Interviewer: The target is an HTH LytTR-type domain-containing protein from Liquorilactobacillus.

Target sequence: MRVNFYIDPEHDEHVDFFLKRIEPWHQQIAVNLQQDTTFIWGYREETAAPLEFKKIIRFYTENKYVFCNTTSQGDFKVKMRIYQLVKQLPEQFIQVSSSEIVNFNFVDHLEMSSAGTIIIRLNNNQTALVSRRFVKELKRRLNL

Starting binder: DLLADYDRAEQLGYDALKKSGKDTPESRKRVRRILFIIFSFLFAQEDKHDFSDLQINIFLNLQ

Designer: All structures and binding changes here are computed predictions, not measurements.

Interviewer: Can you tell me whether S40Y improves or worsens binding to the target?

Designer: Neither; it is predicted to be neutral, so the starting design remains the parent, our best so far. The binder's Ser40, in its second helix, only grazes the target's Trp41, Tyr43 and Met80. Tyrosine, though larger, finds no lasting contact.

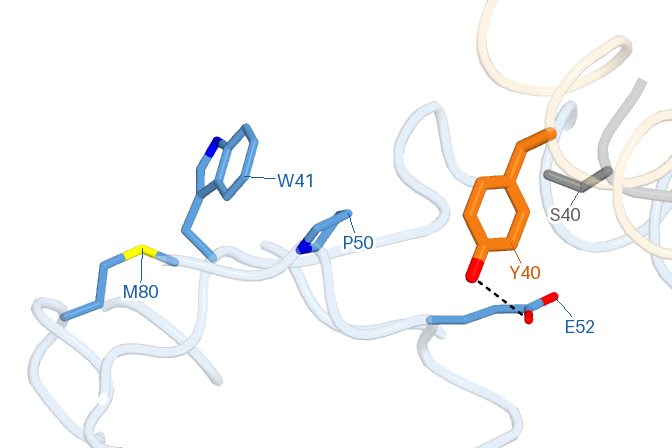
S40Y near target Trp41 and Met80, with the old side chain gray, the new one orange and target residues blue. The close-ups each come from a single predicted structure, whose polar contacts are dashed; the text follows the consensus of the predictions, so the two can differ.

Interviewer: Does S40N render the binder less effective at binding the target?

Designer: No, more effective, by the prediction. Asparagine rests against the target's Ile40 and hydrogen-bonds to the backbone of its Trp41. The amide seems to suit a backbone partner that neither serine nor tyrosine engages. This mutant becomes the parent.

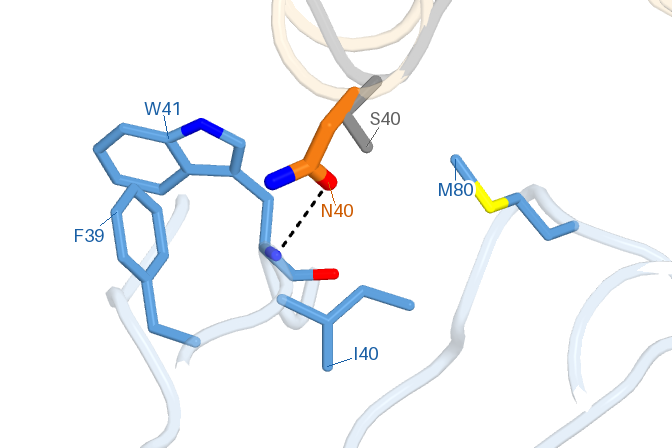
S40N with target Phe39, Ile40, Trp41 and Met80.

Interviewer: Is F36D harmful or helpful to the complex?

Designer: Harmful in the model, so Phe36 stays. From the binder's second helix, its ring lies against the target's Ile40, Phe53, Met80 and Gln88. Aspartate keeps only Gln88, and a short, charged side chain probably suits this largely hydrophobic patch poorly.

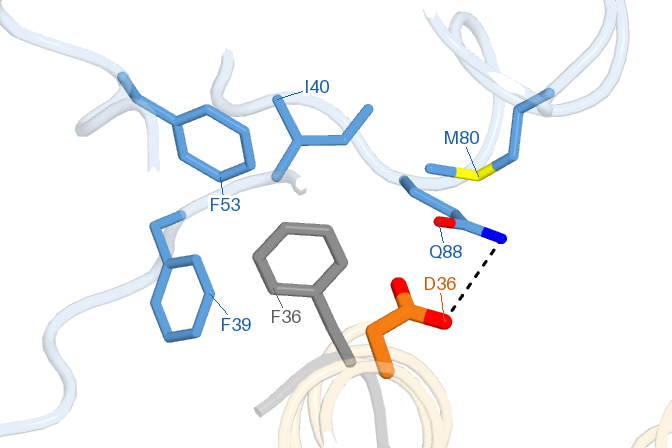
F36D with target Ile40, Phe53, Met80 and Gln88.

Interviewer: Does G13L improve binding to the target?

Designer: No, it makes predicted binding far worse, and the parent stands. Gly13, in the binder's first helix, just brushes the target's Phe5. Leucine presses against that ring, but the added contact may amount to crowding where the helix needs to sit close.

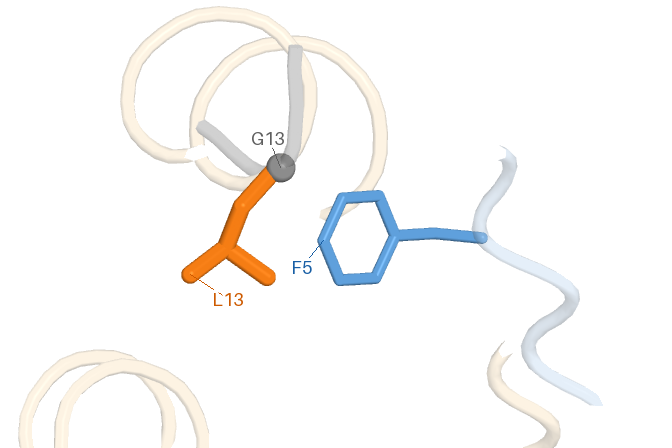
G13L beside target Phe5.

Interviewer: Does the L12V mutant bind more tightly than the parent?

Designer: No, about as tightly in the prediction, so Leu12 stays. Shortening this first-helix side chain loosens its contact with the target's Phe5. Meanwhile the binder's Ala16 and Leu60 come against that ring, which may compensate.

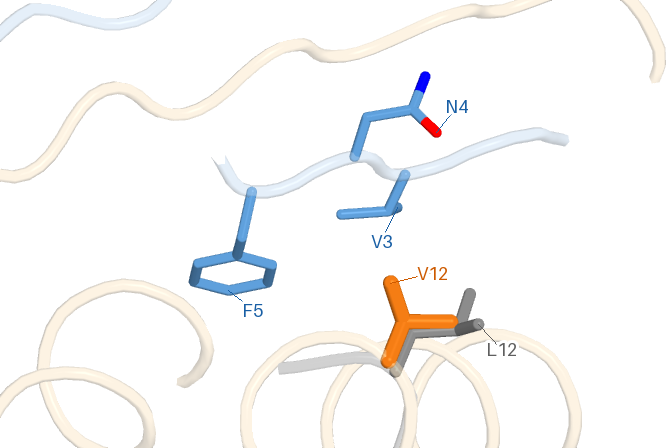
L12V with target Val3, Asn4 and Phe5.

Interviewer: Can you tell me whether G13I improves or worsens binding?

Designer: It worsens modelled binding, so glycine remains. Like leucine, isoleucine leans on the target's Phe5, and here the binder's Leu17, Ser20 and Leu60 also lose touch with the target's Ile7. Both swaps suggest there is little room for bulk at this position.

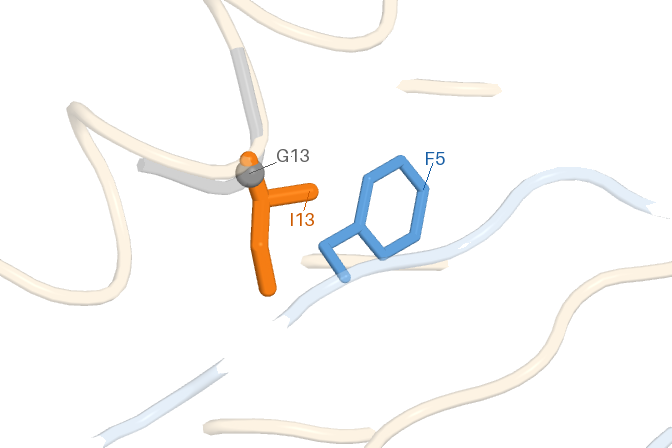
G13I beside target Phe5.

Interviewer: Does L3D make the binder less effective?

Designer: No, it is predicted to bind better, and it becomes the parent. At the start of the binder's first helix, both leucine and aspartate lie against the target's Arg81. A negative charge plausibly makes a better neighbour for arginine. Elsewhere the binder's Arg33 gains contact with the target's Thr38, while salt bridges to the target's Lys20 and Lys79 disappear, so the explanation is tentative.

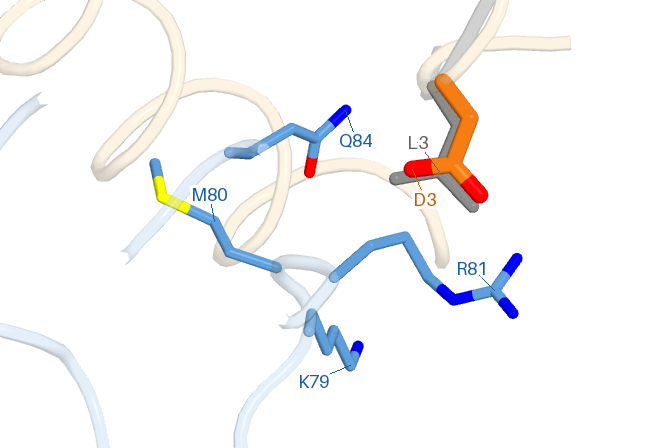
L3D with target Lys79, Arg81 and Gln84.

Interviewer: Is L17R harmful or helpful to the complex?

Designer: Helpful, the model predicts, so it joins S40N and L3D in the parent. Either side chain at this first-helix position only skims the target's Ile7. The binder's Ala16 gains contact with the target's Phe5, and the binder's Asn61 gains a hydrogen bond with the target's Glu13, but other interactions are lost. The contacts don't clearly explain the gain.

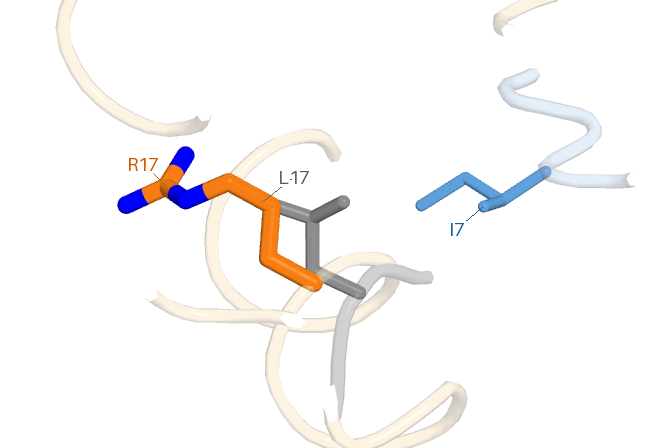
L17R beside target Ile7.

Interviewer: Does Q55L improve binding?

Designer: No, computed binding gets worse, and Gln55 stays. It sits in the binder's strand, where its side chain hydrogen-bonds to the target's Arg2. Leucine still touches the target's Arg2 and Phe18 and preserves the backbone pairing, but it cannot make that side-chain bond, which is the likely cost.

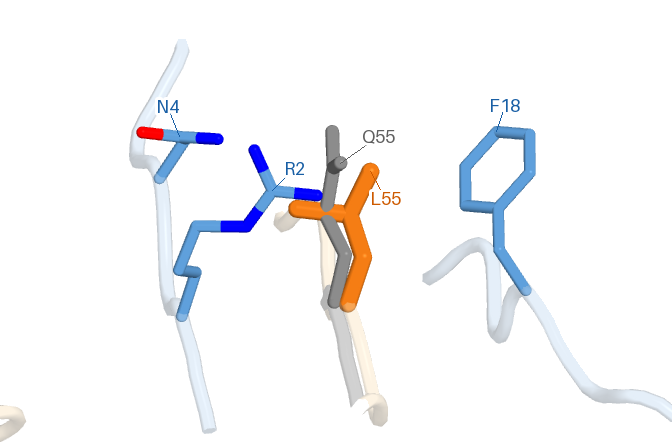
Q55L with target Arg2, Asn4 and Phe18.

Interviewer: Does the F41I mutant bind more tightly than the parent?

Designer: No, far less tightly by the prediction, so it is dropped. Phe41, in the binder's second helix, spans the target's Gln28, Ile29, Asn32, Phe39 and Trp41. Isoleucine picks up the target's Trp25 but gives up Asn32, Phe39 and Trp41. It apparently cannot cover the surface that a broad, flat ring does.

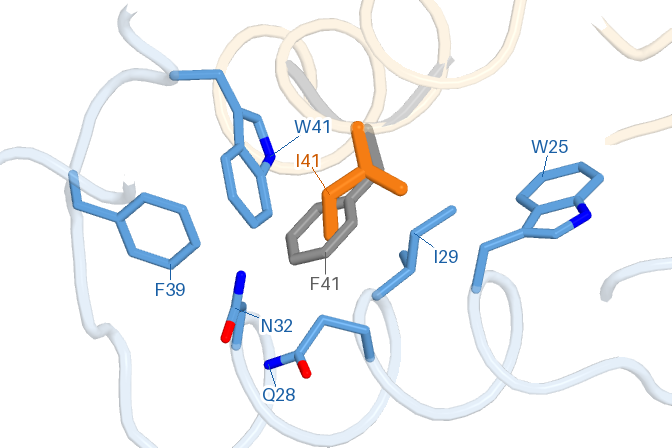
F41I with target Trp25, Gln28, Ile29, Asn32, Phe39 and Trp41.

Interviewer: Can you tell me whether D5M improves or worsens binding?

Designer: It is expected to worsen it, so Asp5 stays in the binder's first helix. Both residues touch the target's Met1, so that contact explains little. Hydrogen bonds from the binder's Gln55 to the target's Arg2, and from the binder's Asn61 to the target's His11 backbone, are lost, which may contribute.

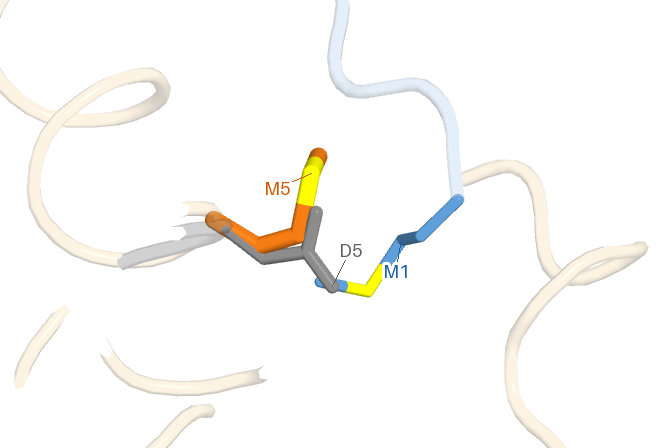
D5M beside target Met1.

Interviewer: Does L35F render the binder less effective?

Designer: Yes, far less effective in the model, and the parent is kept. Leu35, in the binder's second helix, nestles against the target's Phe5, whereas phenylalanine hardly meets it. Contacts with the target's Met1, Met80 and Arg81 also drop away, suggesting that the larger ring unsettles how the binder sits.

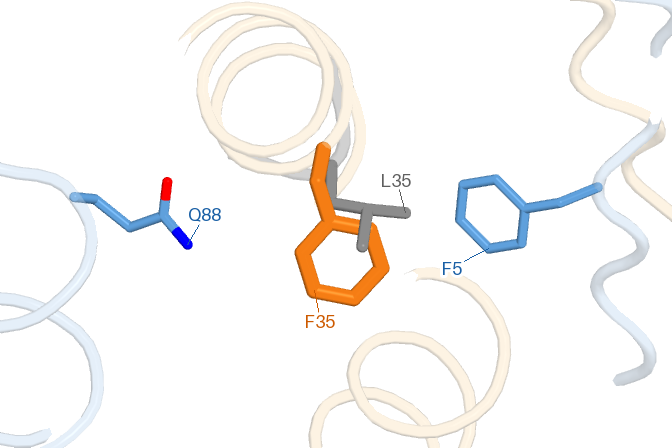
L35F with target Phe5 and Gln88.

Interviewer: Is L54Y harmful or helpful to the complex?

Designer: Harmful, as predicted here, so Leu54 remains. It lies in the loop just before the binder's strand and pairs through its backbone with the target's Arg2. Tyrosine retains that pairing, touches the target's Met1 and Leu19, and hydrogen-bonds to its His26. Those gains leave the poorer outcome unexplained.

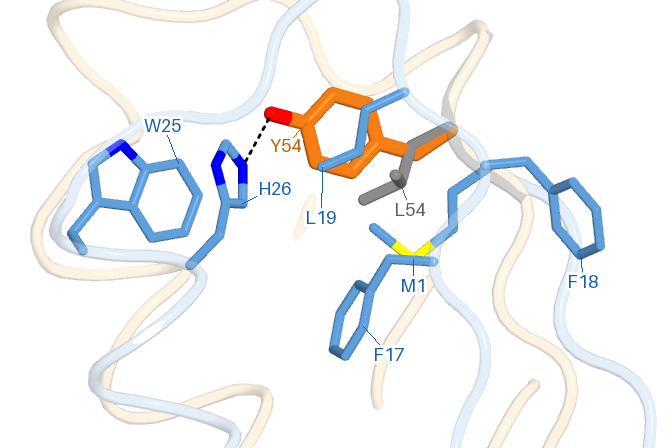
L54Y with target Met1, Leu19 and His26.

Interviewer: Does F36I improve binding?

Designer: No, it makes predicted binding far worse, so the binder keeps Phe36. Isoleucine holds on to the target's Phe53 and Gln88 but loses its Phe39, Ile40 and Met80. Taken with the aspartate mutant, this suggests that the ring's reach and shape matter, and that being hydrophobic is not enough.

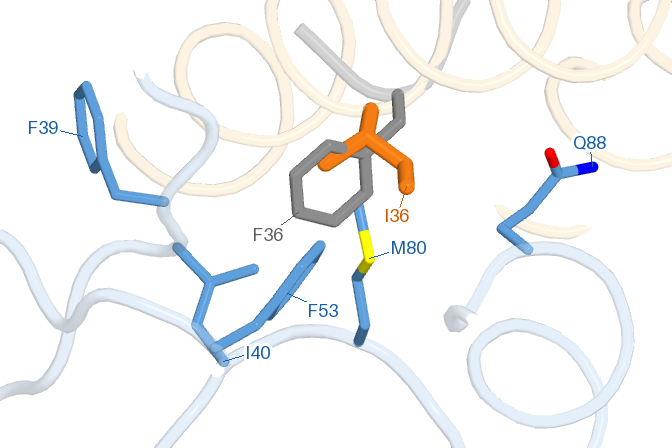
F36I with target Phe39, Ile40, Phe53, Met80 and Gln88.

Interviewer: Does the L60F mutant bind more tightly than the parent?

Designer: No, less tightly in the model, and it is set aside. Leu60 ends the binder's strand, making backbone hydrogen bonds with the target's Tyr6 and Asp8. Phenylalanine keeps them and adds contact with the target's Phe5. Crowding around that ring is possible, though the contacts show no clear cause.

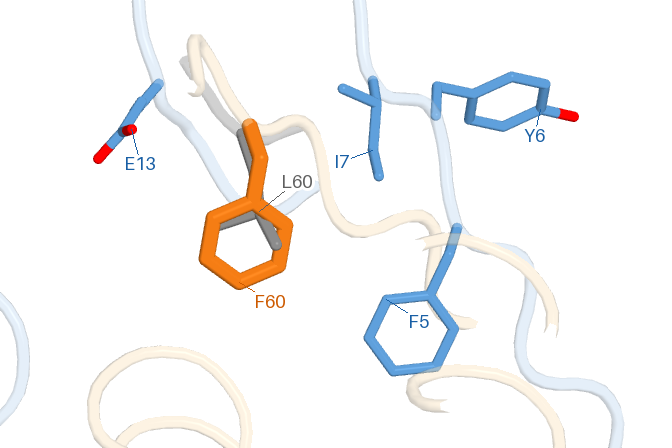
L60F with target Phe5, Tyr6, Ile7 and Glu13.

Interviewer: Can you tell me whether I58V improves or worsens binding?

Designer: Neither; the prediction looks neutral, and the parent keeps Ile58. In the middle of the binder's strand, valine makes the same backbone bonds with the target's Asn4 and Tyr6 and still touches its Phe5 and Val15. Both side chains are beta-branched and favor strands, which probably makes the swap easy to tolerate.

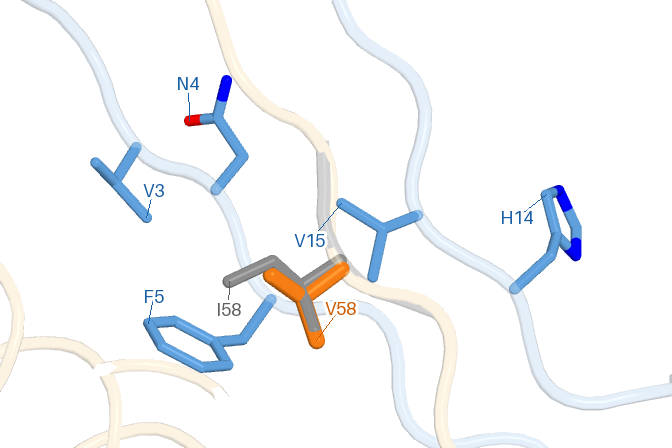
I58V with target Asn4, Phe5 and Val15.

Interviewer: Which design comes out best overall?

Designer: L3D+L17R+S40N, which is predicted to bind far better than the start, with a confidently modelled interface. In this complex, the binder's Asp3 forms a salt bridge with the target's Arg81, and the binder's Asn40 hydrogen-bonds to the target's backbone at Phe39 and Trp41.

Its sequence is: DLDADYDRAEQLGYDARKKSGKDTPESRKRVRRILFIIFNFLFAQEDKHDFSDLQINIFLNLQ

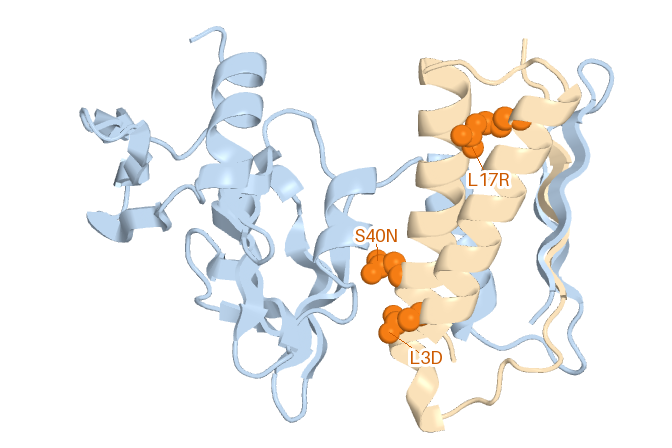
The whole final complex, with the target pale blue, the binder pale orange and the side chains of L3D+L17R+S40N as orange spheres.

Interviewer: So what does this target want from a binder?

Designer: The predictions favor a second helix with aromatic rings at binder positions 36 and 41, the first reaching the target's Ile40, Phe53 and Met80, the second its Ile29, Phe39 and Trp41. Between them, they favor asparagine at binder position 40 to hydrogen-bond with the target's backbone.

They also favor a binder strand that pairs with the target's strands on both sides, with glutamine at 55 to meet the target's Arg2, and either isoleucine or valine at 58. In the binder's first helix, they prefer aspartate at 3, beside the target's Arg81. Aspartate at binder position 5 and arginine at 17 are preferred too, for less clear reasons.

Around the target's Phe5, the predictions favor modest size in the binder: glycine at 13, leucine at 35 and 60, and leucine or valine at 12. They argue against adding bulk at 13, 35 or 60, shrinking the rings at 36 or 41, or putting tyrosine at 54, where more contacts still come with weaker predicted binding.